User: A loop aspartate, ringed by nanobody side chains, marks this site on arsenate reductase from Embleya.

Target: MEVWLNPACSKCRAAVDLLDAEGASYTVRRYLEEPPSGAGIEAVLGRLGLEPWDFTRLGEAVAAELGIADWGREAGDRARWVAALAAHPVLIQRPIITADDGHAVVGRSPEAVRSVLG

Starting nanobody: QVQLVESGGGSVQAGGSLRLSCAASGSTSGIRFMGWYRQAPGKQRELVAAILSNGRTNYADFVKGRFTISRDNAKNTVYLQMNSLKPEDTAVYYCKAIVLEDRRLALHEAYWGQGTQVTVSS

A model of the two together, with the target as the first chain:
Amino acid sequence: MEVWLNPACSKCRAAVDLLDAEGASYTVRRYLEEPPSGAGIEAVLGRLGLEPWDFTRLGEAVAAELGIADWGREAGDRARWVAALAAHPVLIQRPIITADDGHAVVGRSPEAVRSVLG
Amino acid sequence: QVQLVESGGGSVQAGGSLRLSCAASGSTSGIRFMGWYRQAPGKQRELVAAILSNGRTNYADFVKGRFTISRDNAKNTVYLQMNSLKPEDTAVYYCKAIVLEDRRLALHEAYWGQGTQVTVSS
Repeated sequence: MEVWLNPACSKCRAAVDLLDAEGASYTVRRYLEEPPSGAGIEAVLGRLGLEPWDFTRLGEAVAAELGIADWGREAGDRARWVAALAAHPVLIQRPIITADDGHAVVGRSPEAVRSVLG
Repeated sequence: QVQLVESGGGSVQAGGSLRLSCAASGSTSGIRFMGWYRQAPGKQRELVAAILSNGRTNYADFVKGRFTISRDNAKNTVYLQMNSLKPEDTAVYYCKAIVLEDRRLALHEAYWGQGTQVTVSS
């Protein structure tokens, strides 16, 4: 089990607290310090069952600077969104929890976090 | 709002084969993951095999090529073909689904079946 987190994020702390209370074993990736590649982003999106625009933090300053909220959201637009997320990891929604069974969730609710427990 | 029904369990002699089915019903369009787990008496539930919506599969190490997971999208059903069965495969087998309930909120929920018994005699 791997957790992509920002330690300053309250939702990240809440997710880790729940995993710790359940006795789960996991590794931490501080994805702002160790940014994922575009390939890494595509892999986690496949595990999430999401498109790149589904986990983009549109409230970030860089989102406004890019105008990313107005970008197309069709199959032909995916590469542009993935490239933006790779270039600006602050845009990536967190935490992302990859379970041992191979699925992933955005761990912003107790229900989502509990879904990674076997 | 997803229900999972397992079938295909039963008793078989060592070296035999069984095919498990898990049929999903209800709001199935949000299913992003389906998998098989097993629990033997006195043991923790463990992953057997899983399939993601993108077709990627994941197998536990103890499977060692004996089991194959497959999916029929038209029927919202996953299958576990179990070959070369051993007495240590004796367990209750459970189906799990991860459903994306709200795409905008990225809200995932887990659903479990009731389980089907597999018994392998030596």

How should I read the trials?

Reply: All structures and outcomes are computed, not measured, and real binding may differ. Numbering is sequential along each chain, without an antibody scheme. Mutated residues are the binder's, and the partners they touch are the target's. Each trial modifies the best design so far, the template.

User: Phe33 rests against Asp101 and His103, and Ala106 against Val106. Would phenylalanine 33 to tryptophan with alanine 106 to proline strengthen the predicted grip?

Reply: No, the predicted grip weakens greatly. No reliable placement emerges, and neither mutation can be singled out.

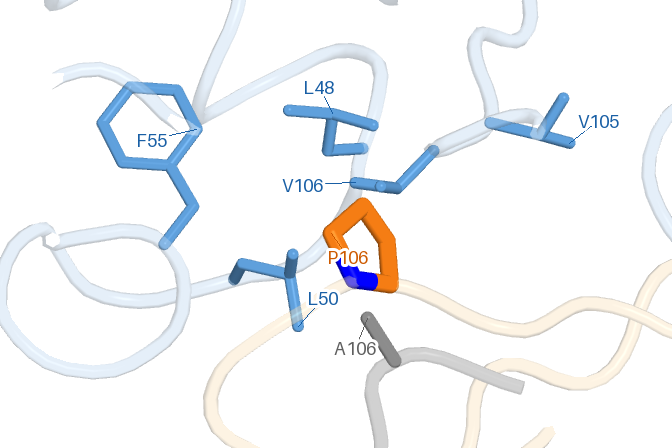
Alanine 106 to proline, overlaid on the earlier pose, with the old side chain gray, the new orange, and target residues including Val106 blue. Dashes in these pictures mark polar contacts in a single prediction; the text follows the consensus of the predictions, so the two can differ.

User: Leu52 touches Arg47 and His103, while Arg56 sits near the similarly charged Arg47. Does leucine 52 to lysine with arginine 56 to aspartate leave modelled binding unchanged?

Reply: No, modelled binding falls sharply, leaving the docking uncertain. Lysine may repel Arg47.

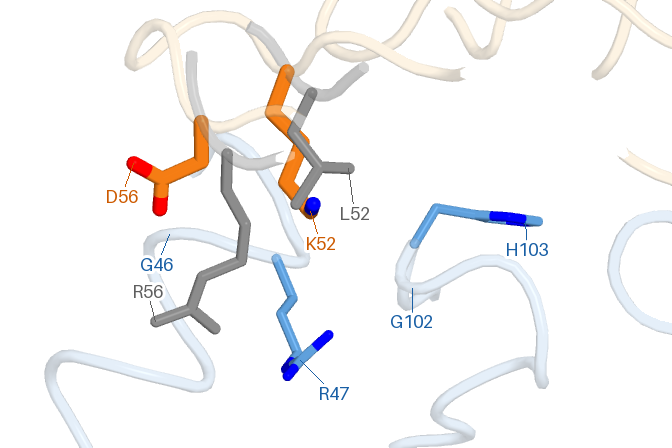
Leucine 52 to lysine and arginine 56 to aspartate, near target Arg47 and His103.

User: Asn58 hydrogen-bonds to the Asp100 and Asp101 backbone, and Ile98 touches His103. Is asparagine 58 to tyrosine with isoleucine 98 to glutamate predicted stronger or weaker than the template?

Reply: Much weaker in the prediction, with no dependable pose. Either lost contact could matter.

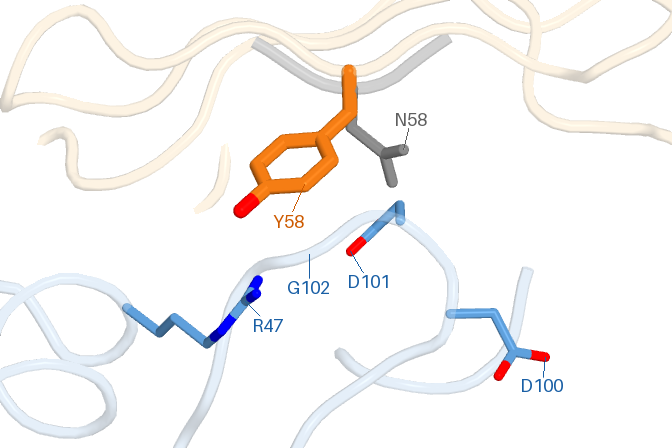
Asparagine 58 to tyrosine, overlaid on the earlier pose near target Asp100 and Asp101.

User: Predict how affinity shifts with arginine 56 to aspartate, isoleucine 98 to valine and glutamate 109 to tyrosine. The originals neighbor Arg47, contact His103 and graze Glu111, respectively.

Reply: Upward; predicted affinity rises greatly, and this becomes the template. Asp56 has no lasting contact, Val98 keeps His103, Tyr109 lies against Glu111, and binder Trp112 gains Gly118. Removing like-charge pairings plausibly helps, though no mutation is isolated.

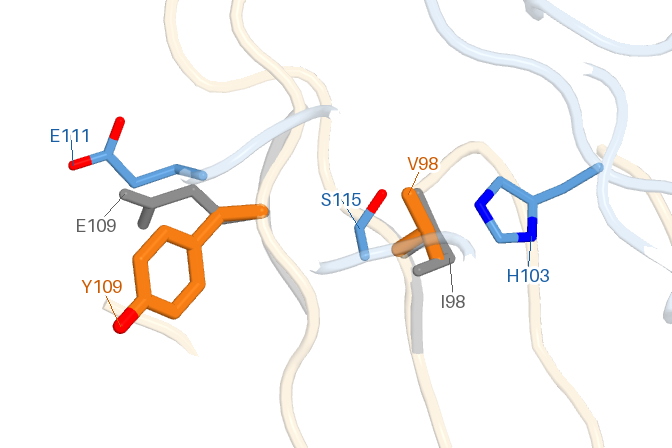
Isoleucine 98 to valine and glutamate 109 to tyrosine, near target His103 and Glu111.

User: Lys96 salt-bridges Asp101 and hydrogen-bonds to the Ser115 and Leu117 backbone; Ala106 touches Val106. Would lysine 96 to phenylalanine with alanine 106 to tyrosine tighten the modelled grip?

Reply: No, the modelled grip is far weaker and the placement unreliable. Phenylalanine cannot make lysine's polar bonds, which may contribute.

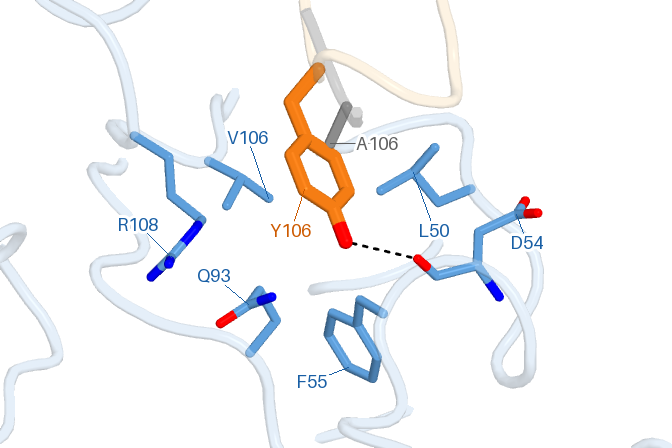
Alanine 106 to tyrosine, near target Asp54 and Val106.

User: Arg103 salt-bridges Asp54. Does arginine 103 to tyrosine leave predicted binding unchanged?

Reply: No, predicted binding goes down. Tyrosine settles against Leu50, and binder His108 loses its hydrogen bond to Leu48. The new packing apparently cannot replace the charge pair.

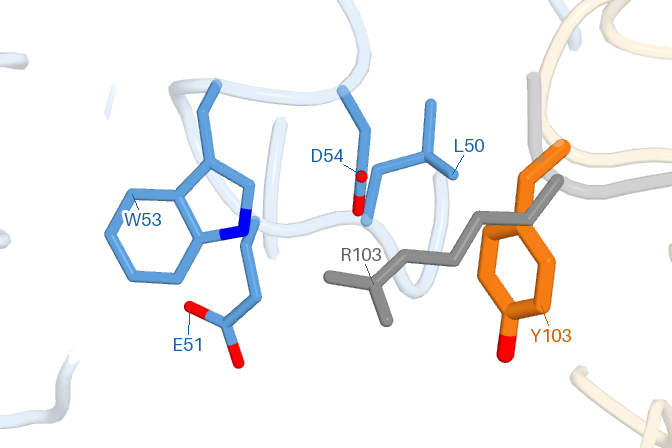
Arginine 103 to tyrosine, near target Leu50 and Asp54.

User: Ser53 grazes Gly46 and Gly49, Asn58 bonds to the Asp101 loop, and Val98 touches His103. Do serine 53 to arginine, asparagine 58 to threonine and valine 98 to leucine make a stronger or weaker predicted binder?

Reply: A far weaker one is predicted. Without a trustworthy pose, contacts cannot explain why.

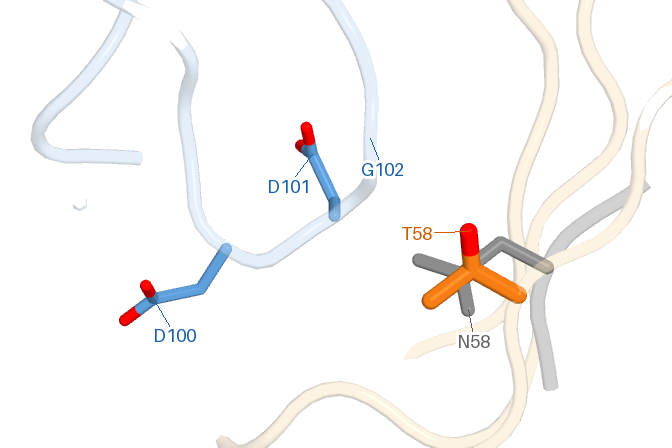
Asparagine 58 to threonine, near target Asp100 and Asp101.

User: Leu52 nestles against Arg47, Gly102 and His103. Predict which way leucine 52 to histidine moves affinity.

Reply: Downward; computed affinity drops steeply. Histidine hydrogen-bonds to Arg47 and still touches Gly102 and His103, so the contacts alone don't explain it. Burying a polar ring may be costly.

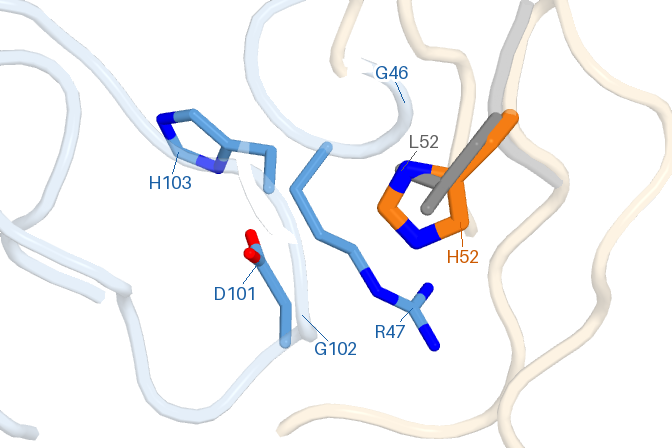
Leucine 52 to histidine, near target Arg47, Gly102 and His103.

User: Beside that leucine, Asn54 skims Gly46. Would leucine 52 to threonine with asparagine 54 to glutamine strengthen the expected grip?

Reply: No, it is expected to weaken greatly. Gln54 rests on Gly46, but Thr52 only brushes that glycine, probably being too short to replace leucine's packing.

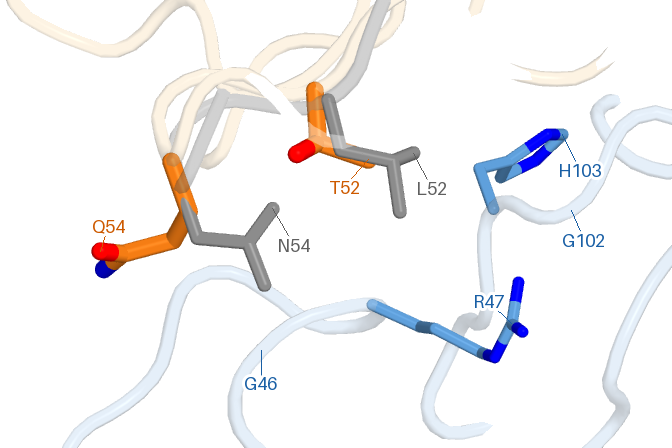
Leucine 52 to threonine and asparagine 54 to glutamine, near target Gly46 and Arg47.

User: Leu52, Asn58 and Lys96 all engage the stretch from Asp100 to His103. Do leucine 52 to methionine, asparagine 58 to phenylalanine and lysine 96 to arginine leave computed binding unchanged?

Reply: No, computed binding plunges, and no convincing complex forms. Positions 52 and 96 keep their general chemistry, so shape or the loss of asparagine's bonds may be responsible.

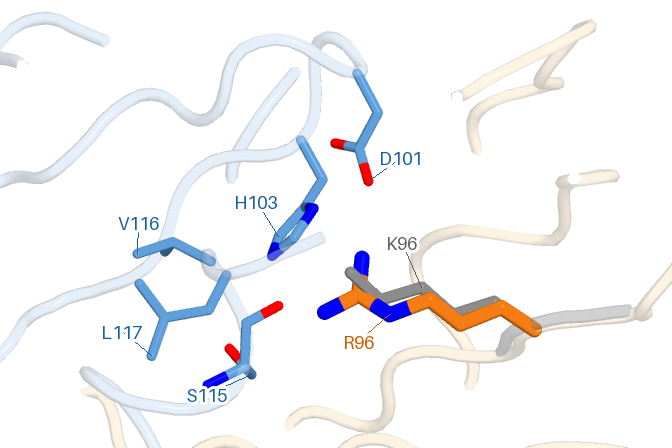
Lysine 96 to arginine, overlaid on the earlier pose near target Asp101 and Ser115.

User: Val98 contacts His103. Is valine 98 to leucine alone predicted stronger or weaker than the template?

Reply: Far weaker, by prediction, with an unsettled pose. Valine and isoleucine both fit, suggesting this spot prefers branching close to the backbone.

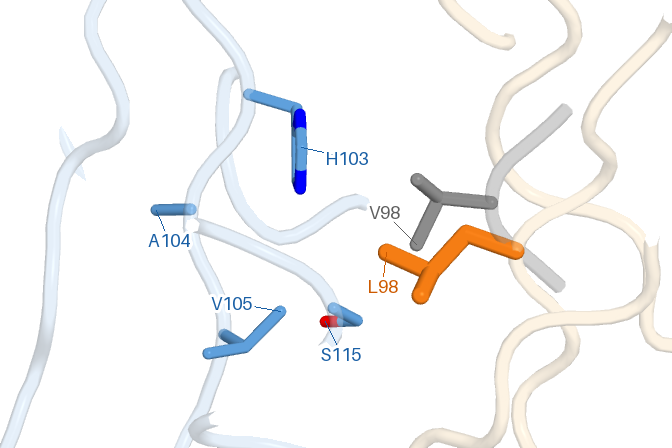
Valine 98 to leucine, near target His103 and Val105.

User: His108 touches Val105, hydrogen-bonds to Leu48's backbone and pairs backbones with Ala112. Predict the affinity shift for histidine 108 to tyrosine together with valine 98 to leucine, beside His103.

Reply: Downward; predicted affinity falls a long way. Tyr108 meets Val105, Val106 and Ala112, and Leu98 meets His103 and Val105, but binder Leu100 leaves Leu50. Leu98, harmful alone, is the likelier cause.

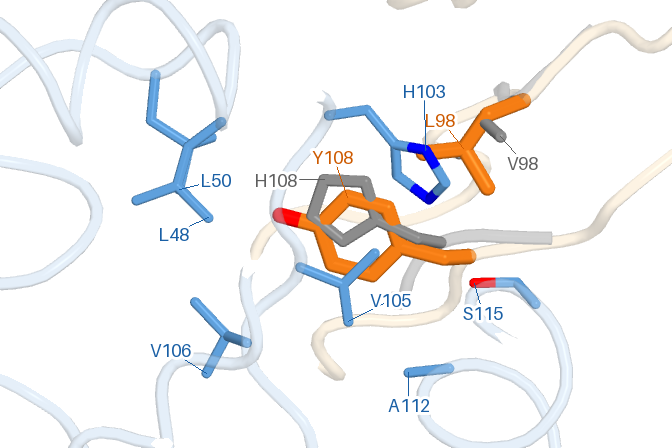
Histidine 108 to tyrosine and valine 98 to leucine, near target His103, Val105 and Ala112.

User: Asn58 holds the Asp101 loop's backbone, and Leu100 touches Leu50. Would asparagine 58 to histidine with leucine 100 to serine improve the modelled grip?

Reply: No, the modelled grip weakens severely, with no credible docking. Lost hydrogen bonds or lost nonpolar contact could be responsible.

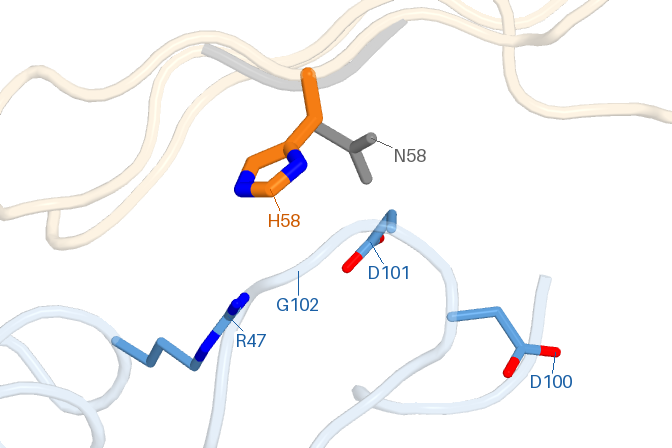
Asparagine 58 to histidine, overlaid on the earlier pose near target Asp100 and Asp101.

User: His108 engages Leu48, Val105 and Ala112. Does histidine 108 to tryptophan leave predicted binding unchanged?

Reply: No, predicted binding climbs greatly, making this the template. Tryptophan presses against all those residues and retains the Ala112 backbone bond. Binder Ala106 trades Val106 for Arg108 and a backbone bond to Ser109, while Leu100 loses its Leu50 packing. The larger ring probably fills this hydrophobic patch better.

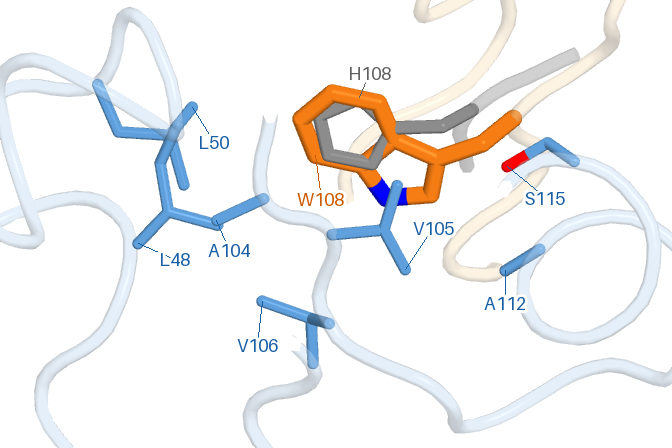
Histidine 108 to tryptophan, near target Leu48, Val105 and Ala112.

User: Asp56 lacks a steady partner, and Ala106 meets Arg108 and Ser109. Is aspartate 56 to methionine with alanine 106 to tyrosine predicted stronger or weaker?

Reply: Stronger in the prediction, so both join the template. Met56 just brushes Arg47. Tyr106 hydrogen-bonds to Asp54's backbone, lies against Gln93, Val106 and Arg108, and keeps the Ser109 bond. Binder Trp108 adds Leu50 and Val106, and Asn58 regains a bond to Asp100.

Tyrosine's reach may explain the gain, though it isn't isolated. Its earlier failure may reflect the accompanying loss of Lys96, or the different template.

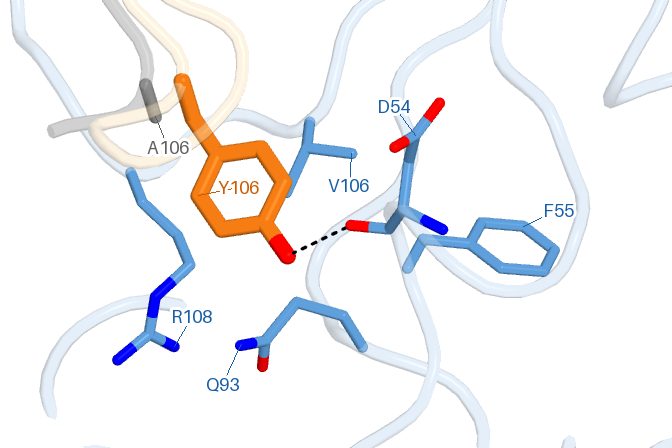
Alanine 106 to tyrosine, near target Asp54, Gln93 and Arg108.

User: Asn58 bonds to Asp100 and Asp101, while Leu100 now only skims Gly49 and Leu50. Predict where asparagine 58 to serine with leucine 100 to valine takes affinity.

Reply: Downward; expected affinity drops. Ser58 keeps only the Asp101 bond and Val100 has no stable contact, although binder Arg103 gains Leu50. Serine may be too short to span the loop.

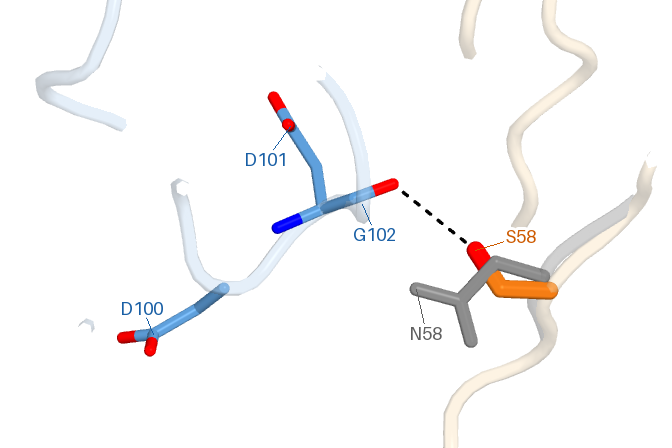
Asparagine 58 to serine, near target Asp100 and Asp101.

User: Leu52 still sits against Arg47, Gly102 and His103. Does leucine 52 to aspartate leave modelled binding unchanged?

Reply: No, modelled binding declines. Aspartate finds no steady partner, even with Arg47 nearby. Binder Arg32 loses its Gly49 hydrogen bond, and Asn54 its Gly46 packing. Nonpolar bulk seems more useful here than complementary charge.

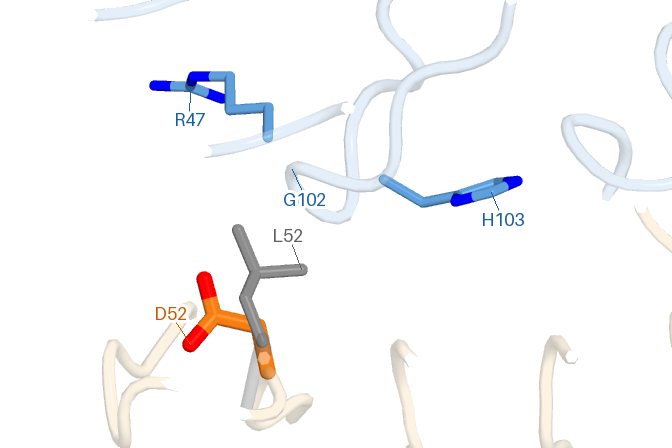
Leucine 52 to aspartate, near target Arg47 and His103.

User: Which design comes out best?

Reply: The one carrying Met56, Val98, Tyr106, Trp108 and Tyr109, predicted to bind far better than the start, with a confidently modelled interface.

Its sequence: QVQLVESGGGSVQAGGSLRLSCAASGSTSGIRFMGWYRQAPGKQRELVAAILSNGMTNYADFVKGRFTISRDNAKNTVYLQMNSLKPEDTAVYYCKAVVLEDRRLYLWYAYWGQGTQVTVSS

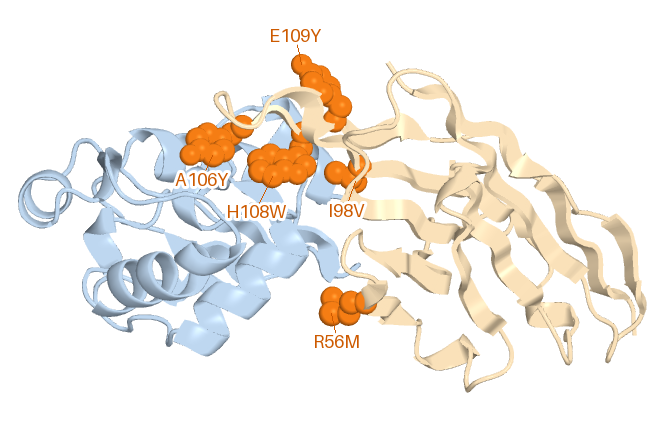
The whole final complex, target pale blue and binder pale orange, with side chains that differ from the start as orange spheres.

User: What does this target want from a binder?

Reply: The predictions favor tryptophan at binder position 108, against the hydrophobic patch around target Leu48 and Val105. Tyrosines at 106 and 109 also appear favorable, though each arrives with other mutations.

They favor keeping binder Lys96 and Arg103 opposite target Asp101 and Asp54, Asn58 for bonds to the target backbone, and nonpolar Leu52 and Val98 against target His103. Binder Phe33, Tyr37 and Leu47 complete the ring around Asp101, but are not tested individually.

They disfavor polar or charged residues at 52, leucine at 98 and tyrosine at 103. Replacing Asn58 or Lys96 also looks risky, although that evidence comes only from combined mutations.